The target was a LytTr DNA-binding domain-containing protein from Bacillota. The site considered here consisted mostly of strands, with adjoining loops and a small contribution from a helix, and it mixed hydrophobic, polar and charged side chains.

Target sequence: MRVDMNIAENIKEPYAVIHAGELTPEIAELAREISQFGTGKGIIIGNLDDRKVVINPESIVLIRVVVEKVYIVTDDDTYRVGKRMYELLEILGSGFMQVSKSAAINLKHLESVEPSFNGVMLLHMKNGEKEYISRKFVPQLKKYLGL

The starting design was a helical minibinder of 94 residues: GVKALLKELVENNPEFFNLLKALVKAAQDGDYDETEDLVFEALELAEKELDKKLSMEYLVKIKEEIKHVIMEAVMYAYAQGGEASKITEFMSQQ

Here is the predicted structure of the unmutated complex.
Amino acid sequence: MRVDMNIAENIKEPYAVIHAGELTPEIAELAREISQFGTGKGIIIGNLDDRKVVINPESIVLIRVVVEKVYIVTDDDTYRVGKRMYELLEILGSGFMQVSKSAAINLKHLESVEPSFNGVMLLHMKNGEKEYISRKFVPQLKKYLGL
Amino acid sequence: GVKALLKELVENNPEFFNLLKALVKAAQDGDYDETEDLVFEALELAEKELDKKLSMEYLVKIKEEIKHVIMEAVMYAYAQGGEASKITEFMSQQ
């Protein structure tokens, strides 16, 4: 993508305009990233023991809510996060999908989906984690997978 | 394991056992929305009770296994005609 810059003293607040022939998922993601620039709202801080860690979104396998607390699960660790799940999903964008009232997954880490009891489906993550998807969210997942 | 933890919970927490009974009945009635709501409620109650005994890190990692065991217990009881005694029978199996 070509980038043109206009730096002038009369511009009080920086802004961006994206010119595209169609709205693609990639363009929407870029717009989301630009809108979060410099705000600190796009940074995810995880807590591991007494240490604060800047979480790389690509390392996230899934998000779980347990006893009203939000956790991010990676291949190596589980981090307590101060943000609510909906706030995390806004930051993380369309690569992540809510699958129940208390869980969301990184779609890039999804390995397989199998049927389970009463129309509920079991999701297998590439790192061996499992997560059930609620019936309410199954249509959205099927659309993503082209099913 | 998680099944042993849930066996103790079934034996010592009437609210949890009653949720599992309601869950079997919702499944028998074919009420899929109620079934999912009750699974969520049973899971929340189990998490709250197990939080008293377990670290949060461990509890977060076994959350889905807790849900698996709950669903298996209900499926077992459902397949056996929906009797509440089948829930406790399932939990007692090694």

All structures and effects on binding described here were predicted computationally, and none was measured at the bench. Each trial made one replacement in the current lead, the best design up to that point.

## Trial 1: Leu59Trp

Leu59Trp, in binder helix 4, ranked worse than the starting design and was dropped. Neither design could be placed on the target with confidence, so contacts could not explain the difference.

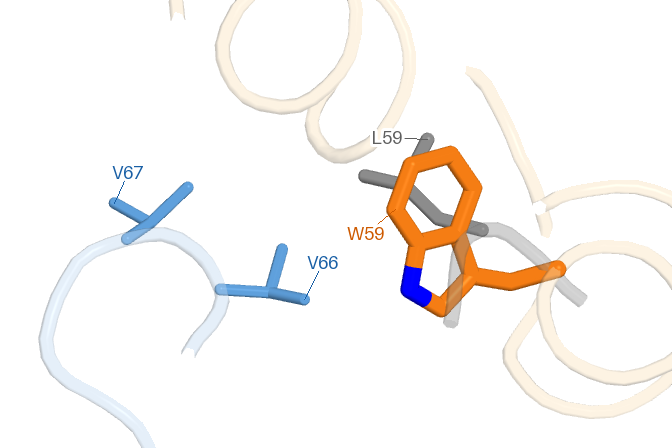
Leu59Trp is shown with target Val66 and Val67, with the old side chain in gray, the new one in orange and target residues in blue. These views use one predicted model apiece and draw its polar contacts as dashes; the text follows the consensus of the predictions, so the two can differ.

## Trial 2: Tyr32Phe

Tyr32Phe, which removed a hydroxyl from an aromatic ring in helix 3, left the ranking about the same. The binding mode remained uncertain, and the starting design stayed the current lead.

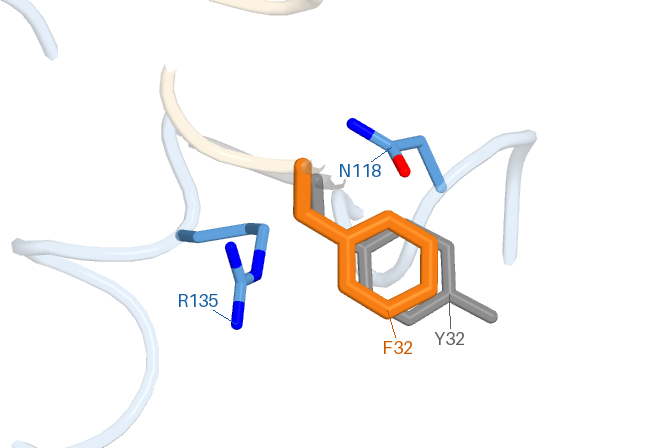
Tyr32Phe is shown with target Asn118 and Arg135.

## Trial 3: His68Gly

His68Gly, in helix 4, was a predicted gain and was carried forward. The binder now adopted a confidently modelled position, in which Gly68 only grazed target Tyr132. Glycine has no side chain and usually costs helix stability, so the benefit probably came from removing a ring that had obstructed the approach to the target.

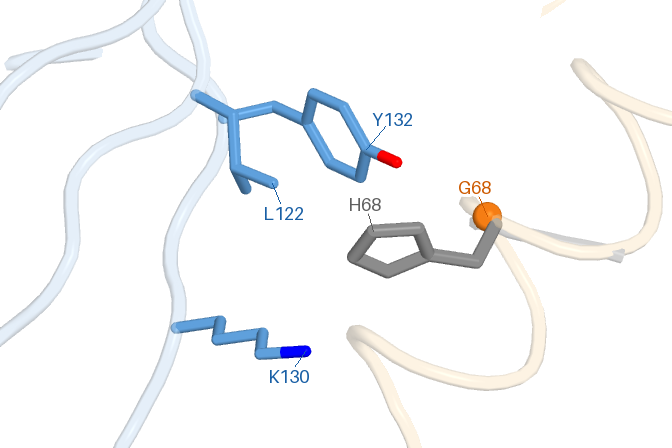
His68Gly appears with target Leu122, Lys130 and Tyr132.

## Trial 4: Glu47Asn

A large predicted loss followed Glu47Asn in helix 3, and it was rejected. Glu47 had rested against target Val66, whereas the variant had no reliable placement. Asparagine is shorter, uncharged and less suited to a helix, and any of these differences may have contributed.

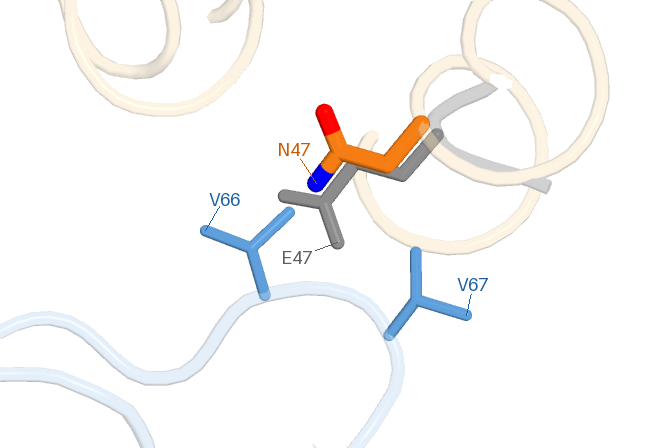
Glu47Asn is drawn with target Val66 and Val67.

## Trial 5: Glu64Met

Glu64Met, in helix 4, was computed to be roughly neutral and was not kept. Glu64 had lain against target Lys130 and Glu131, close to the latter's like charge, and had hydrogen-bonded to the backbone of target Tyr132. Methionine packed against all three without the repulsion or the bond. Elsewhere, binder Thr35 gained a hydrogen bond to target Asn118, while the backbone of binder Val60 lost one to target Arg64. These changes may have cancelled out.

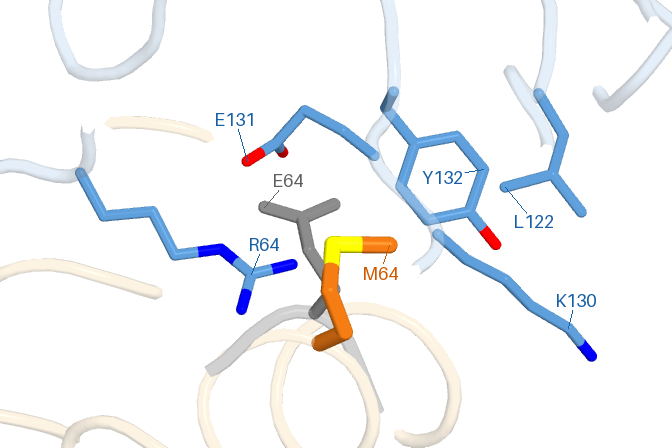
Glu64Met is shown with target Arg64, Lys130, Glu131 and Tyr132.

## Trial 6: Leu59Trp

Leu59Trp, this time in the design carrying Gly68, ranked far worse and was discarded. Leucine had packed against target Val66, and with tryptophan the complex could no longer be modelled confidently. The bulky indole probably did not fit the space that leucine occupied.

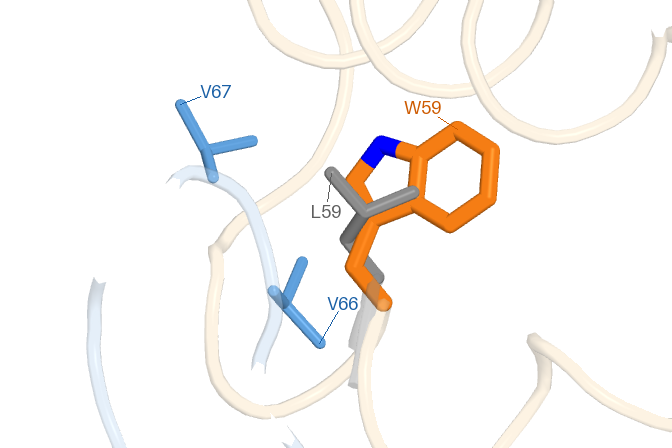
Leu59Trp appears with target Val66 and Val67.

## Trial 7: Lys61Gln

The ranking hardly moved with Lys61Gln in helix 4, so lysine was retained. It had made only glancing contact with target Arg64 and Thr78, and glutamine merely brushed Arg64, which suggested a peripheral position.

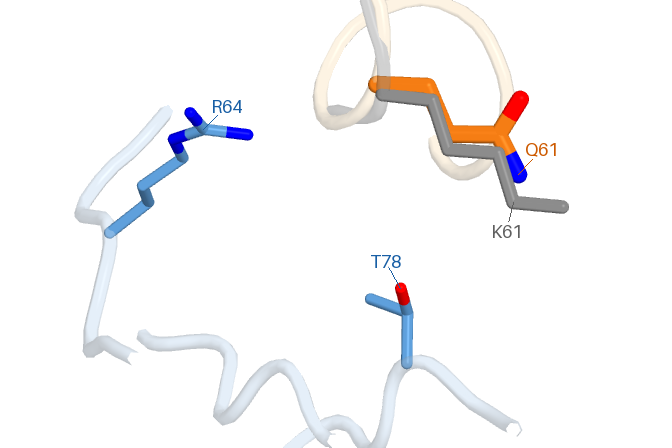
Lys61Gln is drawn with target Arg64 and Thr78.

## Trial 8: Glu64Ala

Glu64Ala was predicted to strengthen binding greatly, and the variant became the current lead. In place of glutamate's close packing and hydrogen bond, alanine made only light contact with target Arg64, Lys130, Glu131 and Tyr132. Neighboring binder Lys63 gained packing against target Arg64 and lost a hydrogen bond to the backbone of target Ser102.

Relief of the repulsion from Glu131 seemed an incomplete explanation, because methionine had also removed the charge without benefit. Alanine's small size probably mattered, letting helix 4 settle more comfortably against the target strands.

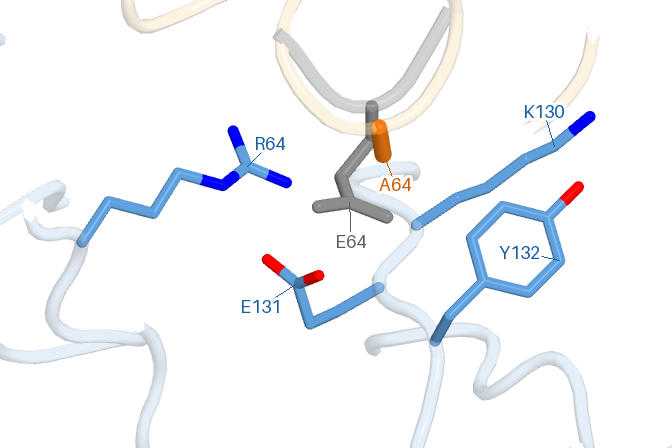
Glu64Ala is shown with target Arg64, Lys130, Glu131 and Tyr132.

## Trial 9: Ala27Gln

Ala27Gln, in helix 2, was computed to be favorable and joined the current lead. Alanine had scarcely reached target Phe117, whereas the longer glutamine hydrogen-bonded to Asn118 in a target loop. Binder Glu72 also came to rest against Phe117, although binder Tyr32 lost its backbone hydrogen bond to Asn118 and binder Thr35 lost its packing there. The new contacts apparently outweighed the old.

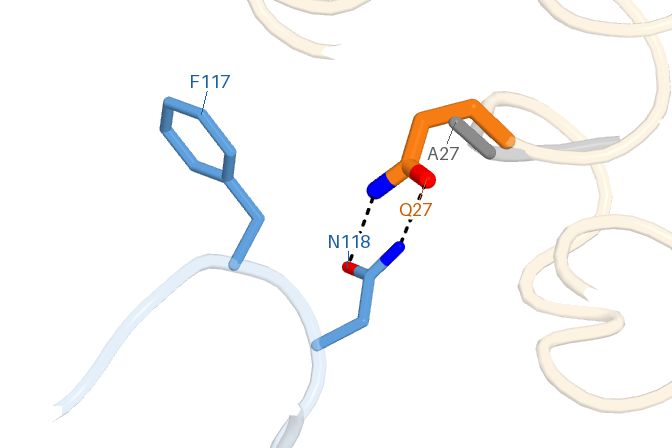
Ala27Gln appears with target Phe117 and Asn118.

## Trial 10: Asp37Glu

Asp37Glu, in helix 3, ranked about level with the current lead and was not adopted. Aspartate had formed a salt bridge with target Lys101, but the longer glutamate found no consistent partner. Binder Glu36 may have compensated by gaining packing against target Val120 and a salt bridge with target Arg135.

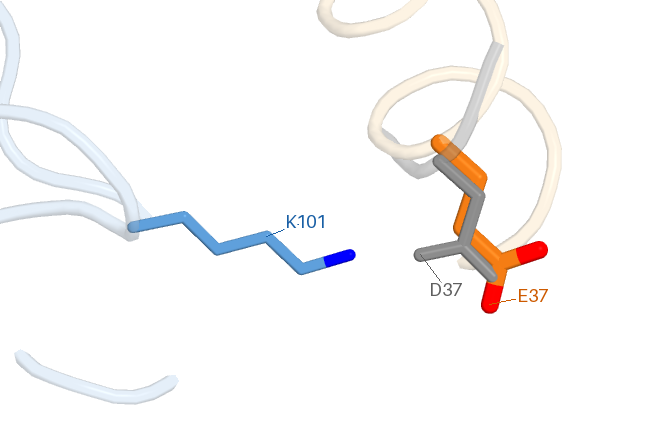
Asp37Glu is drawn with target Lys101.

## Trial 11: Glu36Asp

Glu36Asp, also in helix 3, brought no clear predicted change and was set aside. Glutamate had packed against target Ser134 and Arg135 and hydrogen-bonded to the Arg135 backbone, while the shorter aspartate formed a salt bridge with that arginine. The backbone of binder Tyr32 gained a hydrogen bond to Arg135, binder Lys67 gained one to Ser134, and binder Lys63 packed against target Ser102. Either acid thus seemed to suit this positively charged spot.

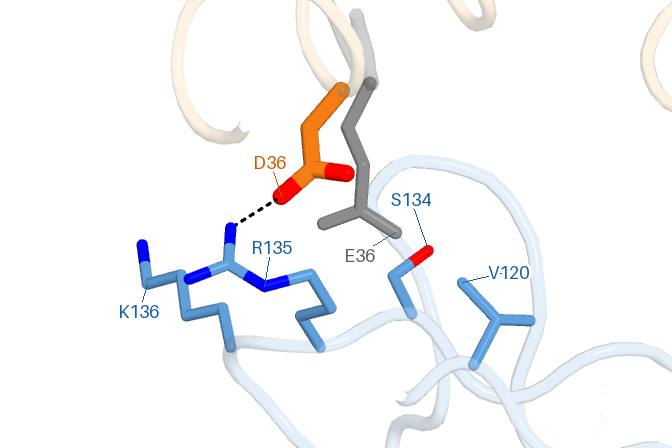
Glu36Asp is shown with target Val120, Ser134, Arg135 and Lys136.

## Trial 12: Val60Met

Val60Met, in helix 4, was predicted to weaken binding sharply, and valine stayed. Both residues sat against target Arg64, Val66, Tyr71 and Thr78 and hydrogen-bonded through their backbone to Arg64, and in the variant binder Ala64 also packed against target Lys130. The contacts therefore did not explain the loss. Possibly the compact valine fitted this patch better than a long, flexible chain.

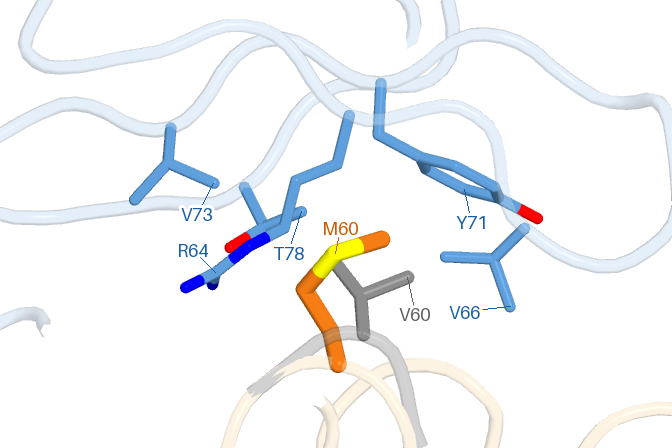
Val60Met appears with target Arg64, Val66, Tyr71, Val73 and Thr78.

## Trial 13: Lys63Arg

Lys63Arg, in helix 4, ranked much the same and was not carried forward. Lysine had packed against target Arg64 and Val66 and hydrogen-bonded to target Ser102 and the Val65 backbone. Arginine kept all but the Val66 contact and added a bond to the Ser102 backbone. Binder Glu36 gained interactions with target Val120, Ser134 and Arg135, while binder Glu72 lost its packing against target Phe117. Either long, basic hydrogen-bond donor appeared adequate.

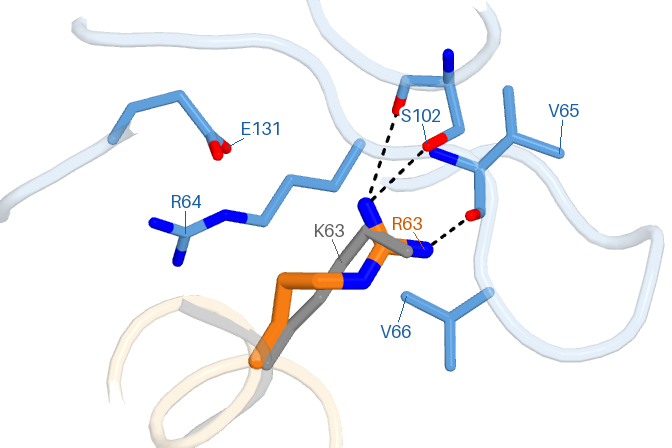
Lys63Arg is drawn with target Arg64, Val65, Val66 and Ser102.

## Trial 14: Lys61Arg

Lys61Arg was computed to make little difference, leaving the current lead in place. Lysine had only skimmed target Arg64 and Glu129. Arginine formed a salt bridge with Glu129 and hydrogen bonds to target Thr78 and the Thr74 backbone. The cost of taking these polar groups out of water may have offset their pairing.

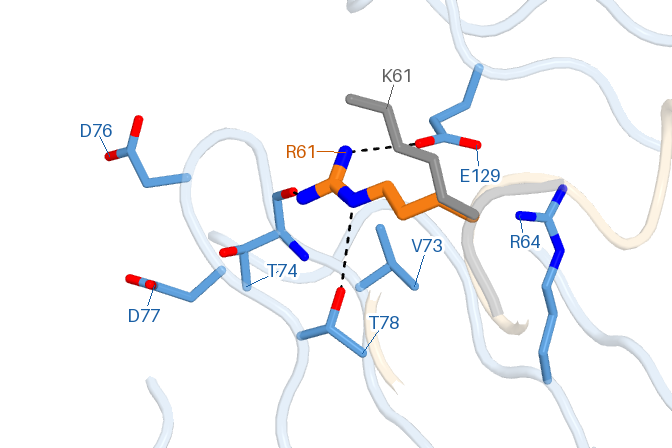
Lys61Arg is shown with target Arg64, Thr74, Thr78 and Glu129.

## Trial 15: Met56Leu

With Met56Leu in helix 4, predicted binding was essentially unchanged, and methionine was kept. It had lain against target Tyr71, whereas leucine contacted target Val67 and Lys69, and binder Glu72 lost its packing against target Phe117. One set of packing contacts apparently substituted for the other.

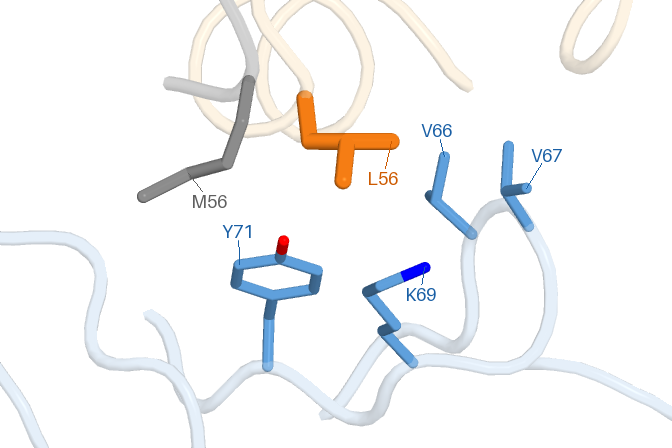
Met56Leu appears with target Val66, Val67, Lys69 and Tyr71.

## The final design and the target's preferences

The best design overall, reached in trial 9, carried Ala27Gln + Glu64Ala + His68Gly. It ranked far better than the start and had a confidently predicted interface.

Final sequence: GVKALLKELVENNPEFFNLLKALVKAQQDGDYDETEDLVFEALELAEKELDKKLSMEYLVKIKAEIKGVIMEAVMYAYAQGGEASKITEFMSQQ

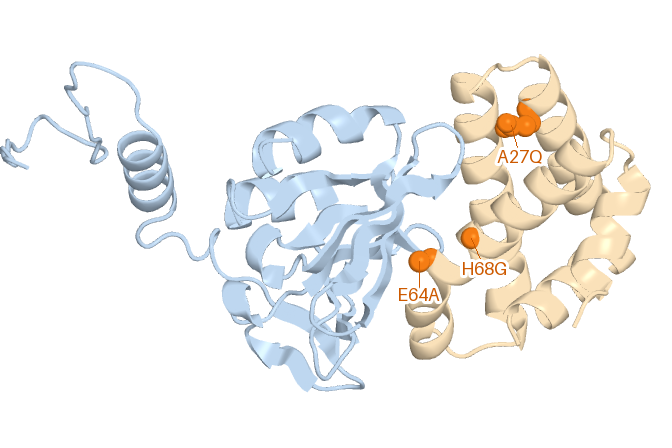
The whole final complex is shown with the target in pale blue, the binder in pale orange and the side chains that differ from the start as orange spheres.

Binder helix 4 carried much of the modelled interface. Its Met56, Leu59 and Val60 covered the patch around target Val66 and Tyr71, Lys63 bonded to target Val65 and Ser102, and Lys67, Met71, Glu72 and Met75 covered the region of target Phe117 and Tyr132. From helix 3, Tyr32, Asp33 and Glu36 met target Arg135, Asp37 and Phe40 met target Lys101, and Glu47 and Asp51 met target Val66 and Val67, respectively.

The predictions favored small residues where helix 4 passed target Lys130 to Tyr132, namely alanine at binder position 64 and glycine at 68, together with a glutamine at 27 able to reach target Asn118. They also favored keeping glutamate at 47, leucine at 59 and valine at 60 around target Val66. Either acid was tolerated at binder positions 36 and 37, lysine or arginine at 63, methionine or leucine at 56, and lysine, glutamine or arginine at 61, where extra polar contacts brought no predicted gain. The replacements to avoid, by these predictions, were asparagine at 47 and the larger side chains tried at 59 and 60, tryptophan and methionine.